# Mutating an antibody against a GntR family regulator

The target is a GntR family transcriptional regulator from Bacillota.

Target sequence: MEEQRVGSFRFLIDFSQPLYEQILNQVRSSIAKGEIEMGSKMPSVRDLAQELRMNPNTVMRAYQELERDGLTEKRRGLGTYVTSSSERIASFREQLAMTYIDQFLGQMSSLGLSWEDVQQYIRNRQDGDHEEGGEKA

Starting antibody Fv, numbered sequentially along each chain: VH: QVQLQETGGGLVQPGASMKLSCKASGFTSPNALIYWVRQRPGQGLEWVAWIGQNVPMTDYNDKVKGRATITRDTSSNTAYLQMSSLTSEDTAVYYCARMDYNSDYWGQGTTVTVSS VL: DIVLTQTPLTLPVSPGQRATISCRASQSLTDGEDNLLQWYQQKPGQPPKLLVYWADELASGVPARFSGSGSGTDFTLTIHPVEPEDFATYFCQQIGADGFTFGGGTKLEIK

Co-folded model of the target and the binder:
């Protein structure tokens, strides 16, 4: 794992693993957390590809996916910019949260846990102690 | 000694299918795209398809979309191009190539001839 | 639907002279700081070889006598001085939109 800096972006890269998903997910996270200012300019494809030793087509496909997410927008002739819409960022954050919730519930279901069981586990964790669930779940 | 080698060319009849292979060796990075580029007799270069070696990304030239499939076997570092419904317009030398960020590597090409 | 038009189709030059090859795109290939055009060399019976990526960056191992320039719709490959091994066909390629189209080629010939 190596830290790489391109403009205002910092990446923690494992070069022994596929770079596309690492770059895409780290950019998504940085924008969604507000670590990158809305409306700011994304690094050029040239700079990102050179610094991260990526094929430029891979960078362009990652940028296309960020546009599909609504997190970036292309300004013709000027490059790619982080969206100025807080609504789009909030929508993406919600979509990502729902994806993680679905994955979590899928894993709980594979352990044989009902929705009520899962709710009880969450409730117990929120209370900060190890009280037994009083009700059936 | 970075190397790419195409196989699978030959003479085929119109309407038939083909499967070309591109075996890559000597590369140390898993993060590359493998392309297929063809050249018709006496003509220029035409991009056919590409695939990410270690990512699930593909794209196709519109002229082959719907009748071409590009796949990979990451364990053998081999990419495959299948095409069906071949016509004389598919007669060409087919090259595979890999592009890094500042360099390219090409195979020697394999010839496909579609004749009646 | 980007068309790349190369001129001239054939360029006779003597070794030691300057060769200038033009590629004109039907729409701008400039996106911010990125000029999404590449140059390739191809000798008979051989695969193509990348010379210049993104209009003006030399590919690994390419001699400094090659240079690329341009932006928008107009791009140039310059060879100076031309060496005997440089007689070949040269192609431009766009990588930005509507596929990855190549120009028709320019054959550099000994004068």
């Amino acid at each position: 794992m190596e830290e790489q800096r391109v403009g205002s972006f910092r990446f923690l890269i494992d070069f022994s693993q596929p770079l596309y998903e690492q770059i895409l997910n780290q950019v998504r996270s940085s924008i969604a957390k507000g670590e990158i200012e809305m409306g700011s300019k994304m690094p050029s494809v040239r700079d990102l590809a050179q610094e991260l030793r990526m094929n430029p087509n891979t960078v362009m496909r990652a940028y296309q996916e960020l546009e599909r997410d609504g997190l970036t927008e292309k300004r013709r002739g000027l490059g790619t910019y982080v969206t100025s819409s807080s609504e789009r960022i909030a929508s993406f954050r919600e979509q990502l949260a729902m994806t993680y919730i679905d994955q979590f519930l899928g894993q709980m279901s594979s352990l044989g846990l009902s929705w009520e069981d899962v709710q009880q586990y969450i409730r117990n964790r929120q209370d900060g102690d190890h009280e037994e669930g009083g009700e059936k779940a | 000694q970075v190397q790419l080698q195409e196989t699978g060319g030959g003479l085929v009849q119109p309407g038939a299918s083909m499967k070309l292979s591109c075996k890559a060796s000597g590369f140390t990075s898993p993060n590359a795209l493998i392309y297929w580029v063809r050249q018709r007799p006496g003509q220029g270069l035409e991009w056919v398809a590409w695939i990410g070696q270690n990512v699930p990304m593909t794209d196709y030239n519109d002229k082959v979309k719907g009748r071409a499939t590009i796949t990979r076997d990451t364990s053998s570092n081999t990419a495959y191009l299948q095409m069906s419904s071949l016509t004389s317009e598919d007669t060409a030398v087919y090259y595979c190539a890999r592009m890094d960020y500042n360099s390219d590597y090409w195979g020697q090409g394999t010839t496909v001839t579609v004749s009646s | 639907d980007i068309v790349l038009t190369q001129t001239p189709l054939t360029l006779p030059v003597s070794p030691g002279q300057r060769a200038t090859i033009s590629c004109r795109a039907s729409q701008s290939l400039t996106d911010g700081e990125d000029n999404l055009l590449q140059w390739y060399q191809q000798k008979p019976g051989q695969p193509p070889k990348l010379l210049v990526y993104w209009a003006d960056e030399l590919a690994s191992g390419v001699p400094a006598r090659f240079s690329g320039s341009g932006s928008g719709t107009d791009f140039t490959l310059t060879i100076h001085p031309v060496e005997p091994e440089d007689f070949a066909t040269y192609f431009c390629q766009q990588i930005g939109a509507d596929g990855f189209t190549f120009g028709g080629g320019t054959k550099l010939e000994i004068k």

All structures and binding outcomes here are computed predictions, not laboratory measurements.

## The light chain's acidic loops and the heavy chain's first loop

The first mutant changes light Gly32 to His, Asp34 to Tyr and Glu57 to Gly. Originally, Gly32 hydrogen-bonds to the target backbone at Gly77, Asp34 does so at Val45 and Arg46, and Glu57 forms a salt bridge with target Arg46. The mutant scores below the starting design, which remains the reference, the best design so far. No reliable pose emerges; removing two acids near an arginine may be responsible.

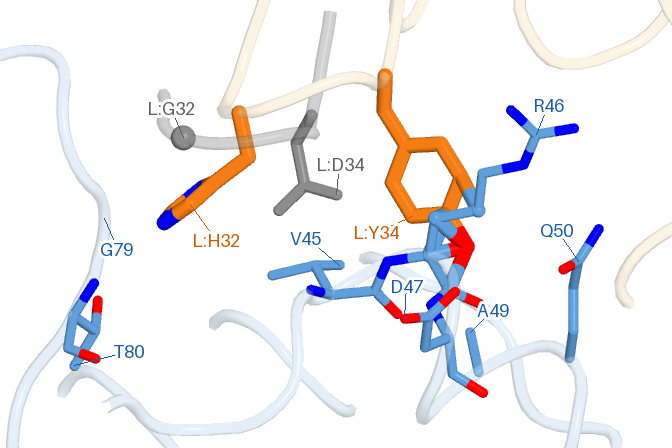
Light Asp34 to Tyr and Gly32 to His near target Val45, Arg46 and Gly79, with old side chains gray, new ones orange and target residues blue. Here and below, any dashes link polar atoms that lie close in one sampled model; some don't hold up in repeat predictions, and the text doesn't count them.

Next come heavy Pro30 to Ala and light Asp31 to Asn. The proline grazes target Phe15 and Ser16, while the aspartate pairs with target Lys74 and bonds to the Gly79 backbone. This is a poorer predicted binder. Its placement is uncertain, so contacts cannot explain the loss.

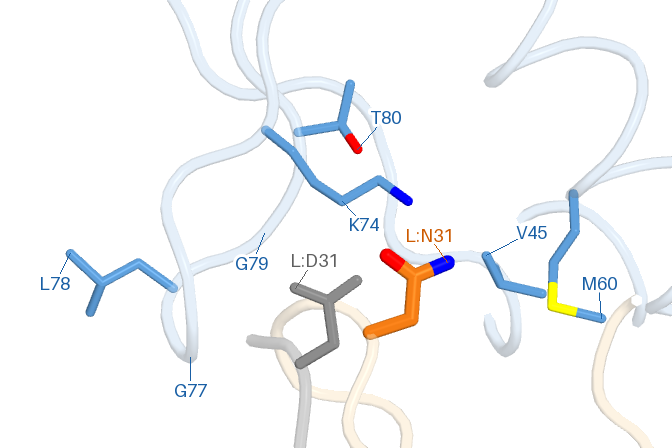
Light Asp31 to Asn near target Lys74 and Gly79.

Heavy Leu33 to Ile and light Tyr53 to Asp alter a residue resting on target Asn55 and a framework residue brushing target Gln50. The mutant scores level with the reference and is not kept. In a shifted pose, heavy Ile33 meets target Tyr20, Thr58 and Arg61, and light Asp53 meets target Pro56. Heavy Asn31 leaves target Leu19, so gains and losses may cancel.

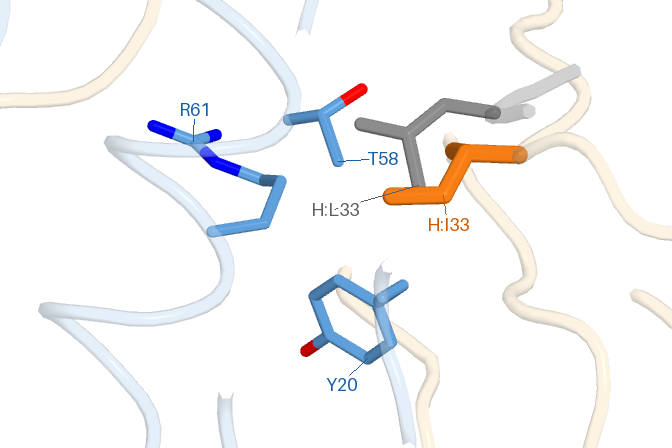
Heavy Leu33 to Ile near target Tyr20, Thr58 and Arg61, with the old binder laid onto the new pose.

## Around target Asn55 to Arg61

Heavy Met57 to Leu comes with light Ile95 to Leu and Phe100 to Pro. The methionine lies against target Tyr20, Thr58 and Arg61, the isoleucine skims target Asn57 and Met60, and the phenylalanine contacts that asparagine. The mutant scores far above the reference and replaces it. Heavy Leu57 keeps target Tyr20 and Arg61, light Leu95 reaches target Pro56, and light Pro100 only brushes target Asn57, which heavy Trp50 now contacts. The chains may fit this helix better, though no single mutation can take the credit.

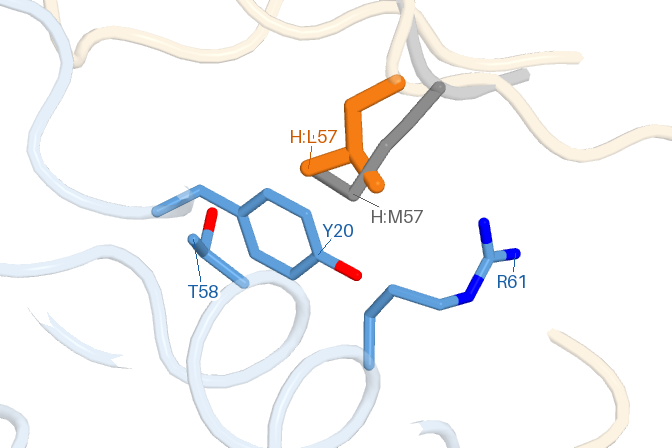
Heavy Met57 to Leu beside target Tyr20, Thr58 and Arg61.

On this background, heavy Leu33 to Phe joins light Asp34 to Gly and Leu36 to Pro. The old residues respectively contact target Asn55, hydrogen-bond along Ser44 to Arg46, and graze Met60. The result is a far poorer predicted binder with no dependable pose. Crowding by the ring, lost hydrogen bonds and a proline-distorted loop are all plausible causes.

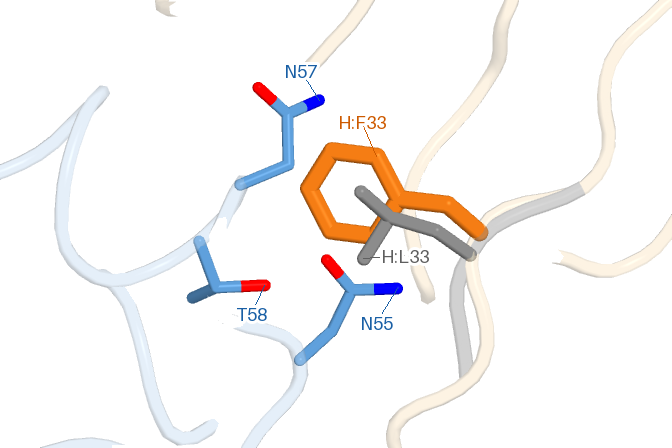
Heavy Leu33 to Phe near target Asn55, Asn57 and Thr58.

Another mutant takes heavy Tyr35 to Arg, heavy Leu57 to Lys and light Leu36 to Thr. The tyrosine hydrogen-bonds to target Asn55 and Asn57, the heavy leucine sits against target Tyr20 and Arg61, and the light leucine skims target Met60. It scores far below the reference and cannot be placed reliably. New positive charges probably suit the neighborhood of target Arg61 poorly.

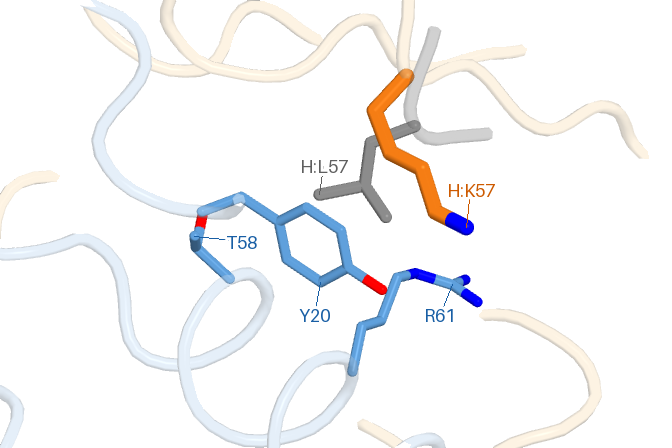
Heavy Leu57 to Lys near target Tyr20 and Arg61.

Heavy Asp100 to His is combined with light Glu57 to Tyr and Leu95 to Phe. Beforehand, these residues respectively brush target Asn55, pair with Arg46 and rest on Pro56. The combination scores below the reference. The histidine reaches target Arg53, the tyrosine hydrogen-bonds to Arg46, and the phenylalanine covers Pro56 and Met60. The added packing may not repay the lost salt bridge.

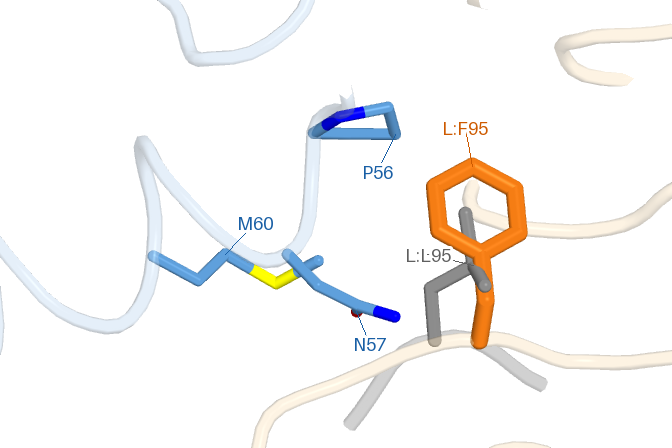
Light Leu95 to Phe beside target Pro56, Asn57 and Met60.

Heavy Leu33 to Tyr and Tyr35 to Phe change the leucine against target Asn55 and the tyrosine bonded to target Asn55 and Asn57. This is a much poorer predicted binder. Tyr33 contacts both asparagines and target Thr58, while Phe35, lacking a hydroxyl, loses the hydrogen bonds. Heavy Trp50 also leaves target Asn57, suggesting that the bulkier residue at heavy 33 disturbs the fit.

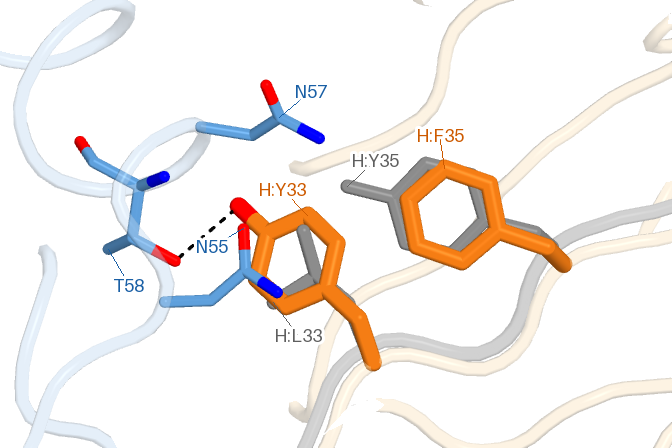
Heavy Leu33 to Tyr and Tyr35 to Phe near target Asn55, Asn57 and Thr58.

## The loops flanking the central helix

Heavy Tyr101 to Trp accompanies light Gly32 to Asp. The tyrosine lies on target Gln50 and Arg53, and the glycine shares a backbone hydrogen bond with target Gly77. Scoring above the reference, this mutant takes its place. Trp101 extends to target Met54. Asp32 keeps the backbone bond, forms a salt bridge with target Lys41 and contacts Ser44, Leu78 and Gly79, although light Asp34 loses target Val45. The broader ring, the complementary charge or both may help.

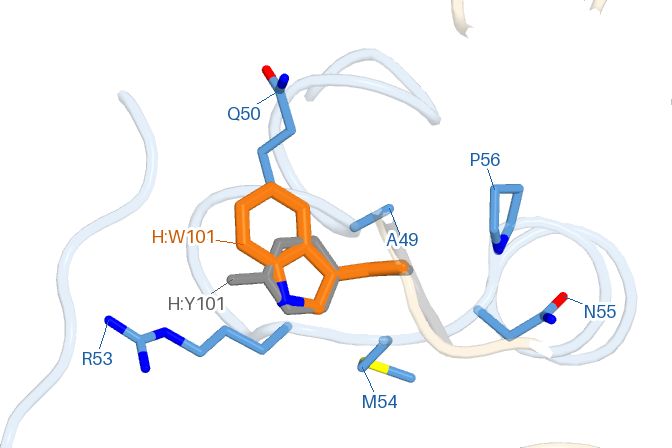
Heavy Tyr101 to Trp beside target Gln50, Arg53 and Met54.

Heavy Asn31 to Ser and Asp100 to Asn follow. Asn31 now touches target Leu19 and Met54, and Asp100 grazes target Asn55. Predicted binding is about unchanged, and the reference stays. Ser31 bonds to the target Leu19 backbone and Asn100 remains peripheral, while light Asp31 loses its salt bridge to target Lys74. These small exchanges may balance.

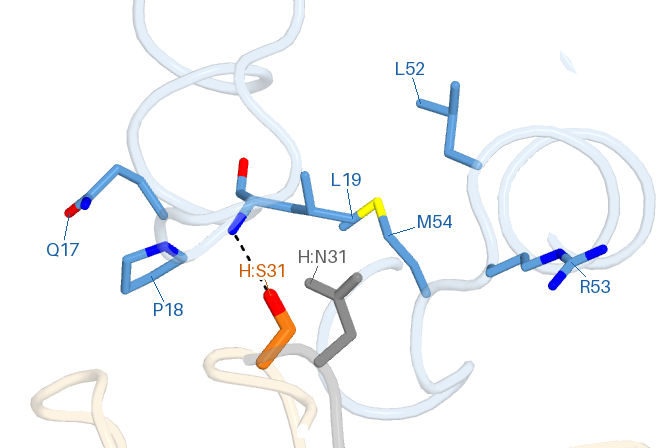
Heavy Asn31 to Ser near target Gln17, Leu19 and Met54.

Heavy Leu57 to Phe and light Asp31 to Lys replace the leucine against target Tyr20 and Arg61 and the acid paired with target Lys74. The mutant scores far below the reference. Phe57 contacts target Thr58 and Arg61 but leaves Tyr20, and heavy Trp50 and Thr58 both lose that arginine. Lys31 finds no lasting partner. Repulsion from target Lys74 and an ill-fitting ring could each contribute.

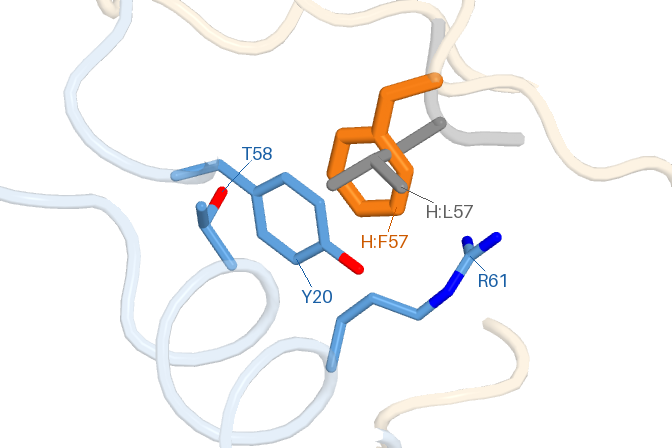
Heavy Leu57 to Phe beside target Tyr20, Thr58 and Arg61.

The same two residues change in heavy Leu57 to Tyr and light Asp31 to Gly, while heavy Tyr35 to Glu replaces the partner of target Asn55 and Asn57. This is a poorer predicted binder. Glu35 makes no stable contact, Tyr57 merely brushes target Arg61, and Gly31 gains a backbone bond to target Gly77. That gain probably cannot offset the loosened center.

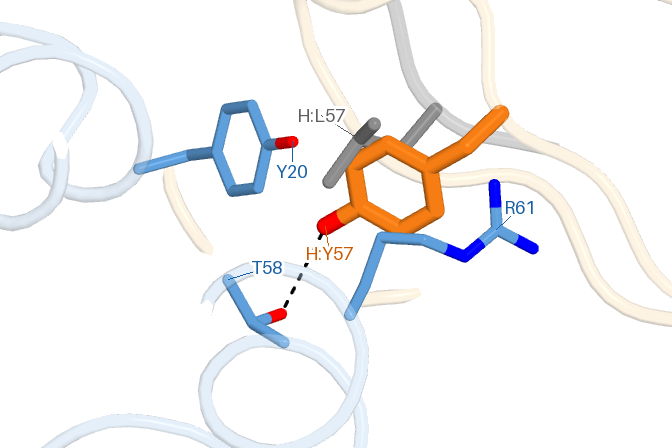
Heavy Leu57 to Tyr near target Tyr20, Thr58 and Arg61.

## The heavy chain near target Pro18 and Thr58

Heavy Pro30 to Ile is paired with heavy Gly52 to His. The proline skims target Phe15, Gln17 and Pro18, and the glycine has no consistent contact. The mutant is a better predicted binder and becomes the reference. Ile30 settles against target Ser16, Gln17 and Pro18, His52 grazes target Thr58, and heavy Val55 gains target Tyr20. Closer packing along this edge is a likely reason, though neither mutation is tested alone.

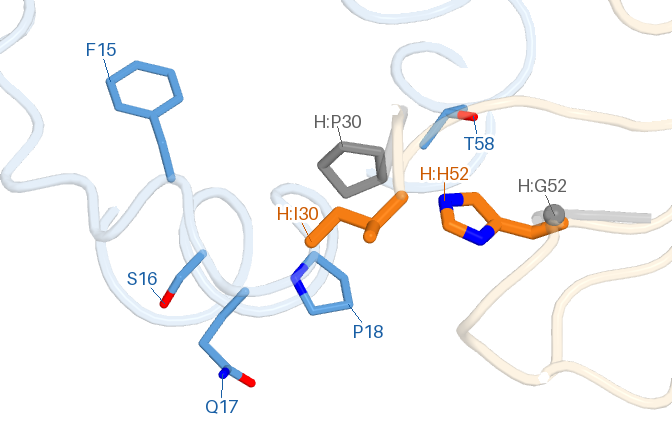
Heavy Pro30 to Ile and Gly52 to His near target Ser16, Gln17, Pro18 and Thr58.

Heavy His52 to Asn and Trp101 to Tyr then alter that slight contact with target Thr58 and the ring spanning target Gln50, Arg53 and Met54. The pair scores far below the reference. Asn52 gains a hydrogen bond to target Thr58, but Tyr101 misses Met54 and heavy Tyr35 loses its bond to target Asn55. The smaller ring may matter, although these contacts hardly explain so large a drop.

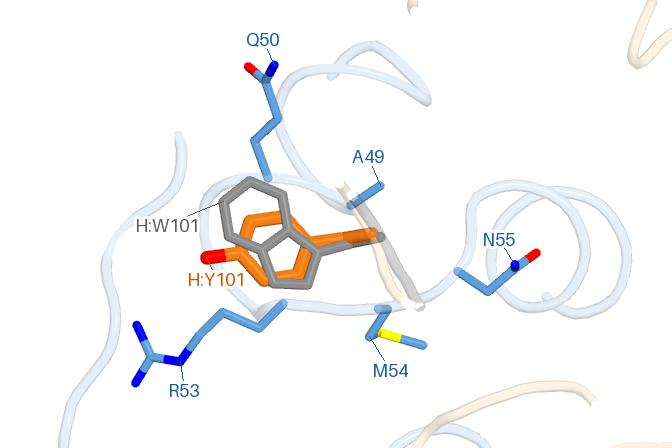
Heavy Trp101 to Tyr beside target Gln50, Arg53 and Met54.

## The light chain near target Lys74

Heavy Tyr35 to Phe comes with light Asp31 to Asn and Ala97 to Pro. The tyrosine bonds to target Asn55 and Asn57, the aspartate pairs with target Lys74, and the alanine has no regular partner. The mutant scores about even with the reference and is set aside. Phe35 only grazes target Asn57, Asn31 bonds to the target Gly79 backbone, and Pro97 stays unengaged. The hydroxyl seems dispensable here, which points toward heavy Tyr33 as the problem in the earlier Phe35 mutant.

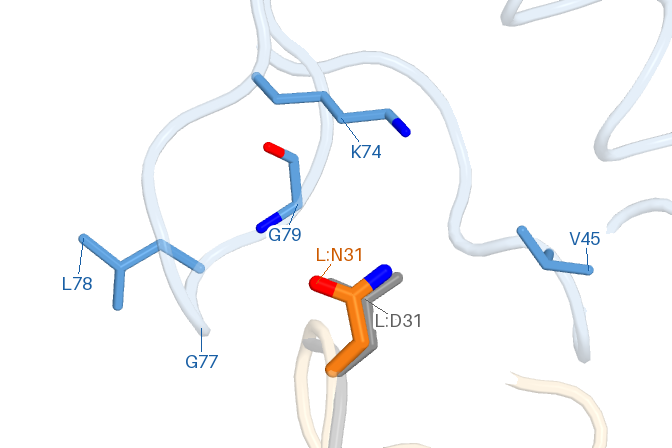
Light Asp31 to Asn near target Lys74, Gly77 and Gly79.

Heavy Ser29 to Asp and Ser103 to Gly, at positions without steady contacts, accompany light Asp31 to Asn opposite target Lys74. Predicted binding is essentially the same, so the reference stands. Neither new heavy residue engages the target. Light Asn31 again exchanges the salt bridge for a bond to the target Gly79 backbone, apparently a fair trade in this setting.

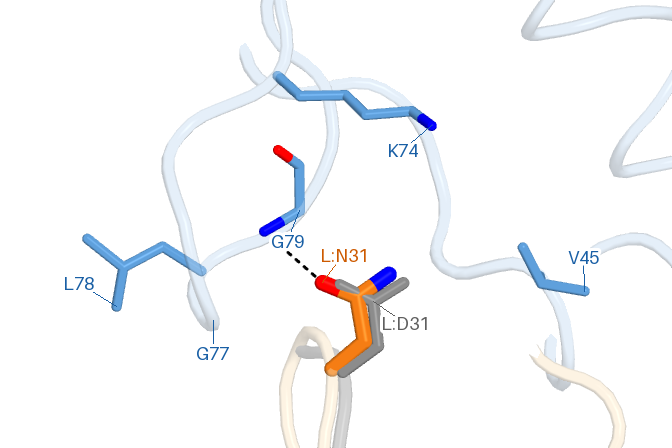
Light Asp31 to Asn near target Val45, Lys74 and Gly79.

## The whole interface

The best design carries heavy Ile30, His52, Leu57 and Trp101 with light Asp32, Leu95 and Pro100. It scores far above the start, and its interface is confidently predicted.

Final sequence: VH: QVQLQETGGGLVQPGASMKLSCKASGFTSINALIYWVRQRPGQGLEWVAWIHQNVPLTDYNDKVKGRATITRDTSSNTAYLQMSSLTSEDTAVYYCARMDWNSDYWGQGTTVTVSS VL: DIVLTQTPLTLPVSPGQRATISCRASQSLTDDEDNLLQWYQQKPGQPPKLLVYWADELASGVPARFSGSGSGTDFTLTIHPVEPEDFATYFCQQLGADGPTFGGGTKLEIK

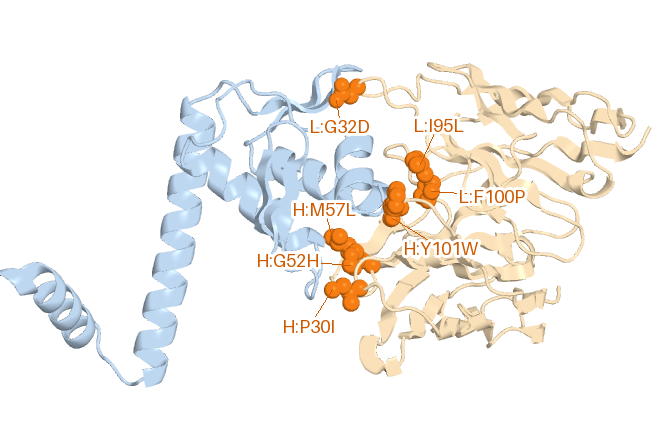
The final complex, with the target pale blue, the binder pale orange and side chains that differ from the start as orange spheres.

The predictions favor an acidic light chain facing the target's basic residues: Asp32 at target Lys41, Glu57 at target Arg46, and Asp34 bonded to target Ser44 and the Arg46 backbone. Light 31, near target Lys74, accepts Asp or, in the final background, Asn.

They also favor aliphatic side chains at heavy 30 against target Ser16 to Pro18, heavy 33 against Asn55, heavy 57 against Tyr20 and Arg61, and light 95 against Pro56. Aromatic rings suit heavy 35, beside target Asn55 and Asn57, and heavy 101, where Trp reaches target Met54. Heavy Trp50 and light Trp54 add packing but are never varied.

The predictions argue against aromatic bulk at heavy 33 or 57, charge at heavy 35, lysine at heavy 57 or light 31, and removing the acids at light 34 or 57. Because every mutant combines mutations, each of these preferences remains an inference.